The target is a bacterial aminodeoxychorismate/anthranilate synthase component 2. The site reviewed here, bound in the models by a nanobody (VHH), is a patch of helices and adjoining loops with a small contribution from a strand.

Target sequence: MFLLIDNFDSFTFNLVQAFQQLGADPVVIRNDREKVLELAGSGELERVCLSPGPSNPQNAGFCLEFLARLPKEVPVLGVCLGHQTLGHFAGAPVKRAERIMHGKTSEVFHEGQSVFKGLPSPFTVCRYHSLIVPAEKAADRIEVTARTDQGEVMGLQYKDRPWHGVQFHPESILTPEGPKLLQNFLNIKG

Starting nanobody: EVQLVESGGGVVQPGRSLRLSCAASGFTIMLFFMHWVRQAPGKGLEWIGNIDLFGTANYNPSLKSLVTISRDDSTNTLYLQMNSLRAEDTAIYYCARKAPGADYGEDFSEFDYWGKGTLVTVSS

All structures and outcomes below were computed, and none was measured in the laboratory. Residues are numbered sequentially along each chain, not by an antibody scheme. Each variant was built on and compared with the best design up to that point, called the parent.

Consider Y104S, which was predicted to improve binding. In CDR3, Y104 had rested against target G91, hydrogen-bonded to target D140 and made a backbone-to-backbone hydrogen bond with G91. Serine kept only the backbone bond. The aromatic ring therefore seemed dispensable, although the loss of contacts does not itself explain a gain. Y104S was carried forward.

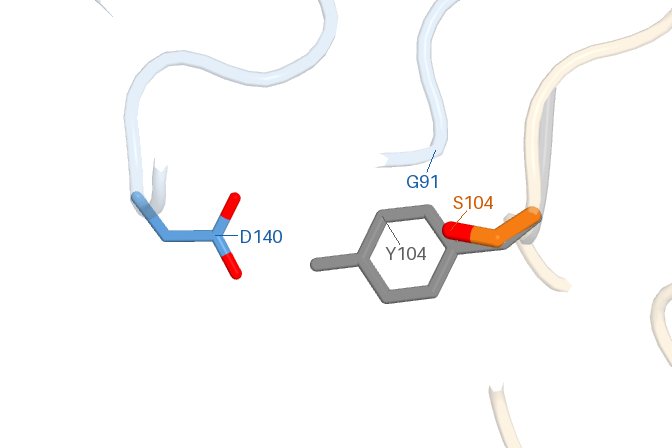
Y104S beside target G91 and D140, with the old side chain in gray, the new one in orange and target residues in blue. In every panel, a dashed line is a polar contact in that particular model; the text goes by what most predictions agree on, which may be fewer bonds.

In the M30I+D103L variant, predicted recognition of the target was far poorer than in the parent. M30 in CDR1 had lain against target E65, and D103 in CDR3 against target P93, but the variant could not be placed reliably on the target. It added branching near the backbone at one position and removed a charge at the other, and this pairing could not separate the two effects.

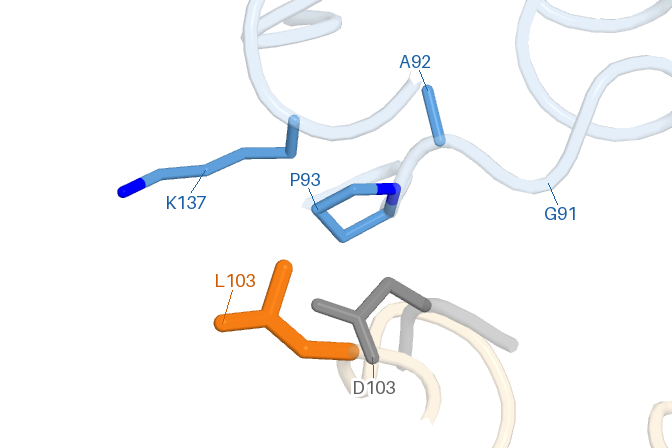
D103L with target G91, A92, P93 and K137.

With D103N in place, modelled binding was far weaker than for the parent, and no dependable complex emerged. Asparagine is close to aspartate in size and shape, so it could in principle have met target P93 in the same way. The result pointed instead to a role for the negative charge, perhaps through attraction to nearby target K137, although the parent showed no salt bridge there.

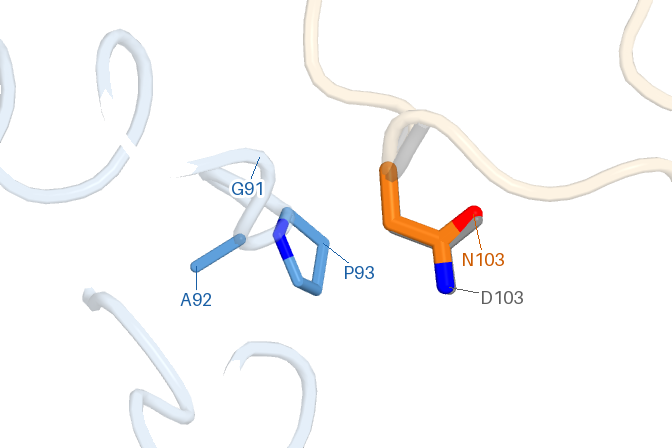
D103N with target G91, A92 and P93.

The A102Y mutation was predicted to worsen binding. A102 in CDR3 had only grazed target A92 and P93, and the much larger tyrosine did no more. The added bulk bought no new packing, but the contacts gave no clear reason for the decline. Alanine was retained.

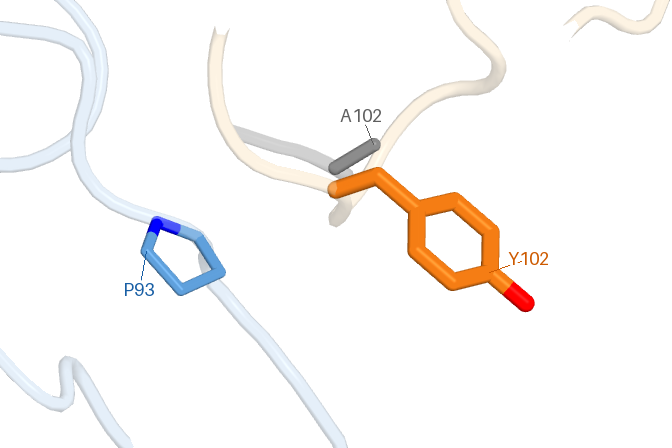
A102Y with target P93.

In the D103I variant, computed recognition fell far below the parent's. Where aspartate had sat against target P93, isoleucine left the nanobody without a well-defined position. A hydrophobic side chain might seem a natural partner for a proline ring, but it apparently could not replace what the carboxylate supplied.

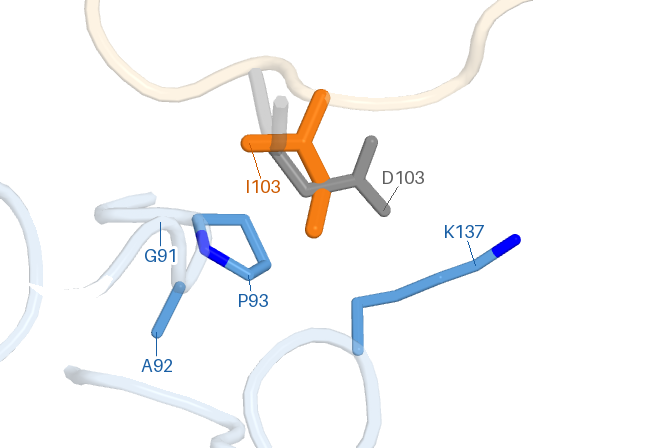
D103I with target G91, A92, P93 and K137.

With F33A+F54W in place, binding was expected to be far weaker than for the parent. F33 in CDR1 had covered target H88 and G91, while F54 in CDR2 had nestled against target F89, R141 and R161. The variant gave no trustworthy arrangement to compare. Removing the first ring may have left a gap and enlarging the second may have caused crowding, but neither mutation was tested alone.

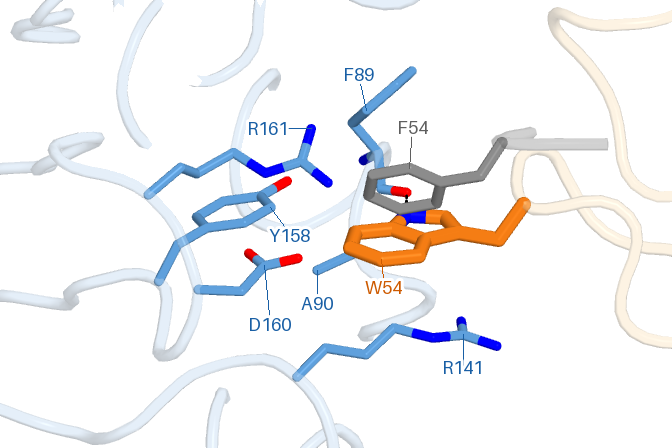
F54W with target F89, R141, Y158, R161 and their neighbours.

Consider F33G+F54M, which was predicted to worsen binding sharply. It replaced both rings and left the binding mode unresolved. Glycine offers no side chain to target H88 and G91 and loosens the backbone, whereas methionine remains a sizeable hydrophobic partner for target F89. Chemistry made F33G the likelier cause, though this variant alone could not establish that.

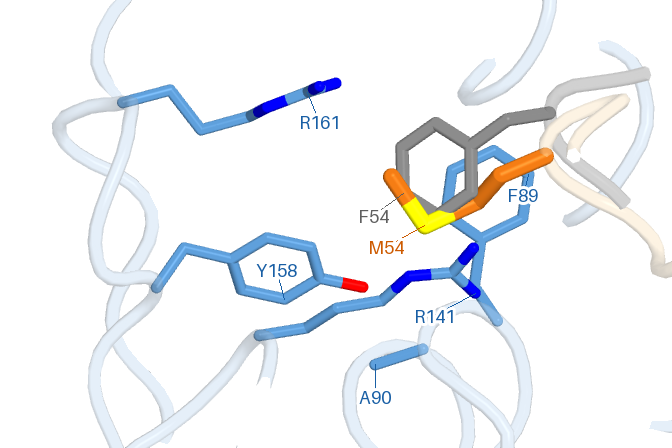
F54M with target F89, A90, R141, Y158 and R161.

In the D103Y variant, modelled recognition was far poorer than in the parent. Aromatic rings often stack on proline, yet no reliable complex formed to put this one on target P93. Amide, aliphatic and aromatic replacements had now all fared badly, which strengthened the inference that this position needed the charge of aspartate. The parent still carried only Y104S.

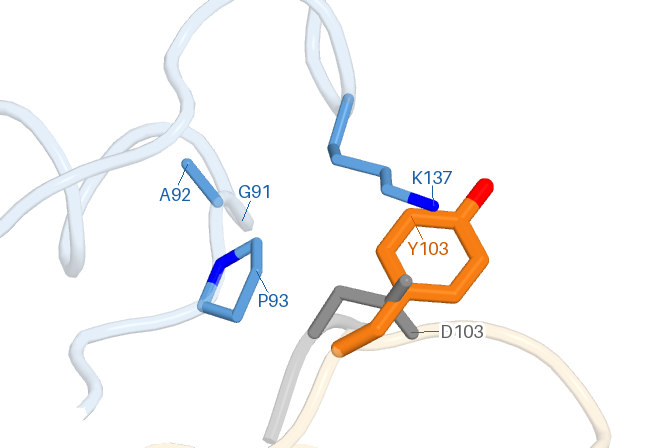
D103Y with target G91, A92, P93 and K137.

With L31T in place, predicted binding was far stronger than for the parent. Both leucine and threonine at this CDR1 position touched target L64 and made a backbone hydrogen bond to target H88, so the contacts did not account for the large gain. A shorter, more polar side chain may have fitted more easily beside the target helix or favored a suitable loop shape. L31T joined Y104S in the parent.

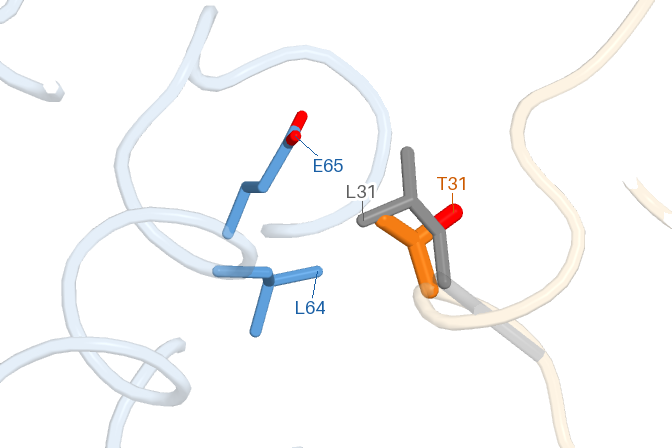
L31T with target L64 and E65.

The L53K mutation was predicted to weaken binding greatly. L53 in CDR2 had been tucked against target L64 and F89, and with lysine the nanobody could no longer be placed with confidence. Both partners are nonpolar, so the likely cost was burying a charge where a hydrophobic side chain had fitted. Leucine stayed.

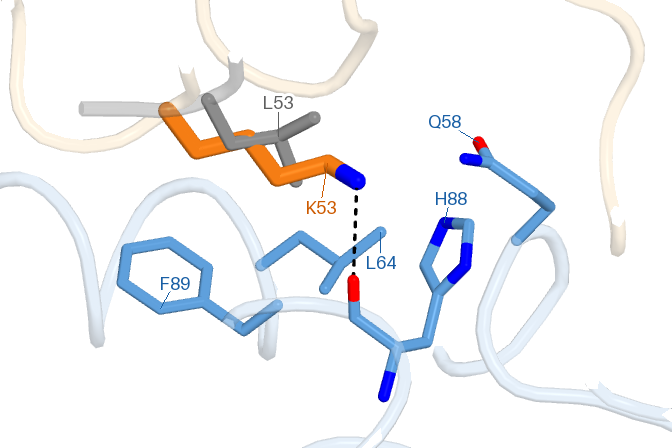
L53K with target Q58, L64, H88 and F89.

In the F54M+P100I variant, computed recognition improved over the parent. M54 kept the contacts with target F89, R141 and Y158 but gave up the one with R161. In CDR3, I100 preserved the proline's contact with target Q58 and also reached target N56. The flexibility of methionine or the added reach of isoleucine could have helped, and the credit could not be divided. The tolerance of M54 here also suggested that F33G had driven the earlier loss. F54M and P100I were both carried forward.

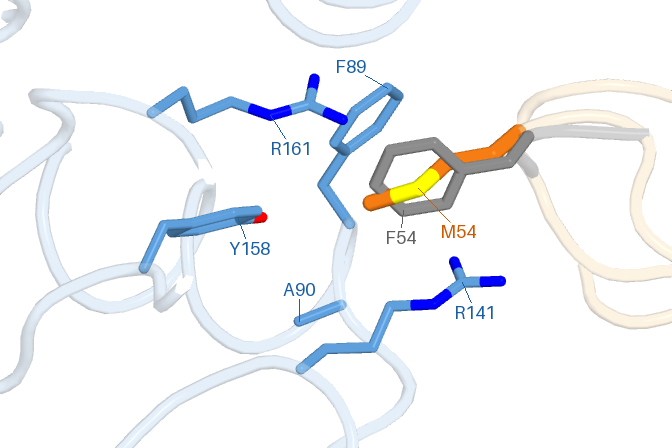
F54M among target F89, A90, R141, Y158 and R161.

With I100F in place, modelled binding was far weaker than for the new parent. Phenylalanine still met target N56 and Q58 and added target H88 and V94, but the interface shifted around it. Binder T31 moved its backbone hydrogen bond from target H88 to Q58, binder G101 lost its backbone pairing with target V94, and binder D103 left target P93. New contacts did not compensate: binder T28 met target E65, and binder A102 made a backbone bond with target G91. The ring appeared too bulky for the parent's arrangement, so isoleucine was kept. A side chain can gain contacts of its own while the interface as a whole suffers.

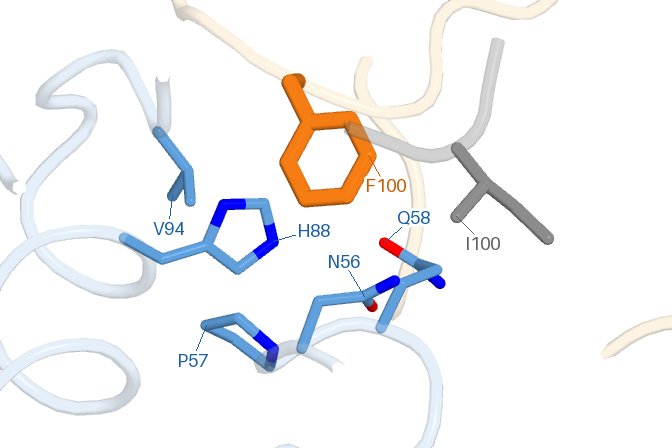
I100F with target N56, P57, Q58, H88 and V94, with the old binder laid onto the new pose.

Consider M54I, which was expected to impair binding severely. Methionine had spanned target F89, R141 and Y158, whereas isoleucine reached only F89, and the hydrogen bond from binder T56 to target R141 disappeared too. Hydrophobicity alone seemed insufficient: a shorter side chain, branched near the backbone, probably could not extend across this surface as methionine and phenylalanine had. M54 was retained.

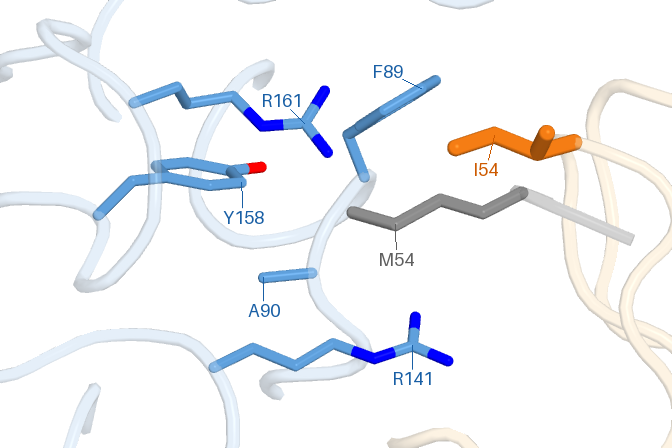
M54I with target F89, A90, R141, Y158 and R161.

In the I100V+G101K variant, predicted recognition was far poorer than in the parent, with no credible binding geometry. I100 had contacted target N56 and Q58, and G101 had paired its backbone with target V94. Valine shortens the first side chain, while lysine adds bulk and charge where glycine may have allowed the two backbones to approach closely. Either could have been responsible, and neither was kept.

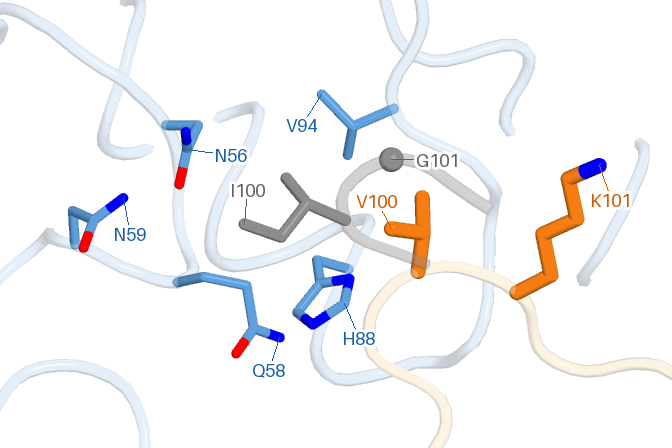
I100V+G101K with target N56, Q58, N59, H88 and V94.

With M30H+F33T in place, computed binding was far weaker than for the parent. M30 had leaned on target L64 and E65, and F33 on target H88 and G91, but the variant's placement was too uncertain to assign contacts. Both mutations made hydrophobic CDR1 residues more polar, plausibly eroding that packing. Every variant altering M30 or F33 had fared badly, though always with a second mutation present.

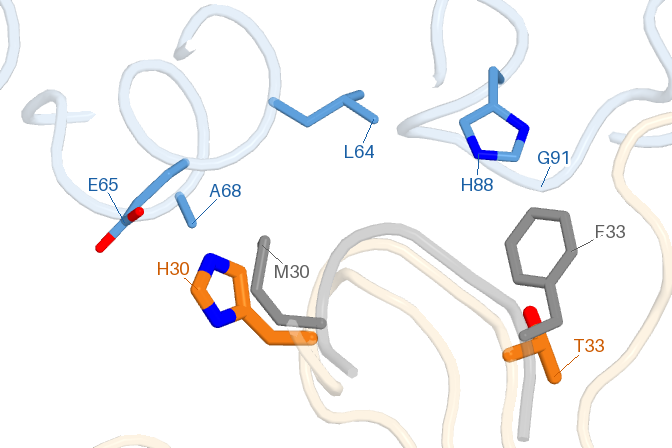
M30H+F33T with target L64, E65, A68, H88 and G91.

The best design overall was L31T+F54M+P100I+Y104S. It was predicted to bind far better than the starting nanobody, and its interface was modelled with confidence.

Final nanobody: EVQLVESGGGVVQPGRSLRLSCAASGFTIMTFFMHWVRQAPGKGLEWIGNIDLMGTANYNPSLKSLVTISRDDSTNTLYLQMNSLRAEDTAIYYCARKAIGADSGEDFSEFDYWGKGTLVTVSS

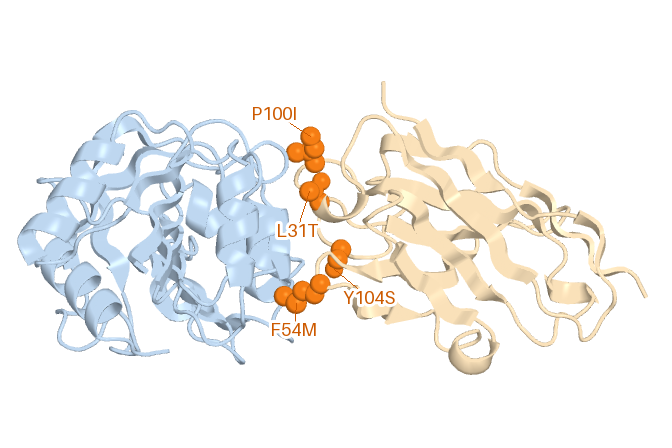
The whole final complex, with the target in pale blue, the binder in pale orange and the side chains that differ from the start as orange spheres.

Taken together, the predictions favored a binder that covers target L64, H88 and F89 with hydrophobic side chains from CDR1 and CDR2. On the binder, that meant leucine at 53, a long hydrophobic residue such as methionine at 54 and, on the less direct evidence of paired mutations, methionine at 30 and phenylalanine at 33. Threonine was strongly preferred to leucine at 31. In CDR3, the favored set was isoleucine at 100, small residues at 101, 102 and 104, and aspartate at 103, with backbone hydrogen bonds to target V94 and G91. Binder F32 against target Q58, the bond from binder T56 to target R141, and salt bridges from binder D52 and E110 to target R141 and K95, respectively, completed the interface, though those positions were never varied.

The predictions argued against neutralizing binder D103, placing lysine at 53, using a short branched side chain at 54, or adding aromatic bulk at 100 or 102. They also suggested caution in shrinking binder F33 or giving G101 a side chain.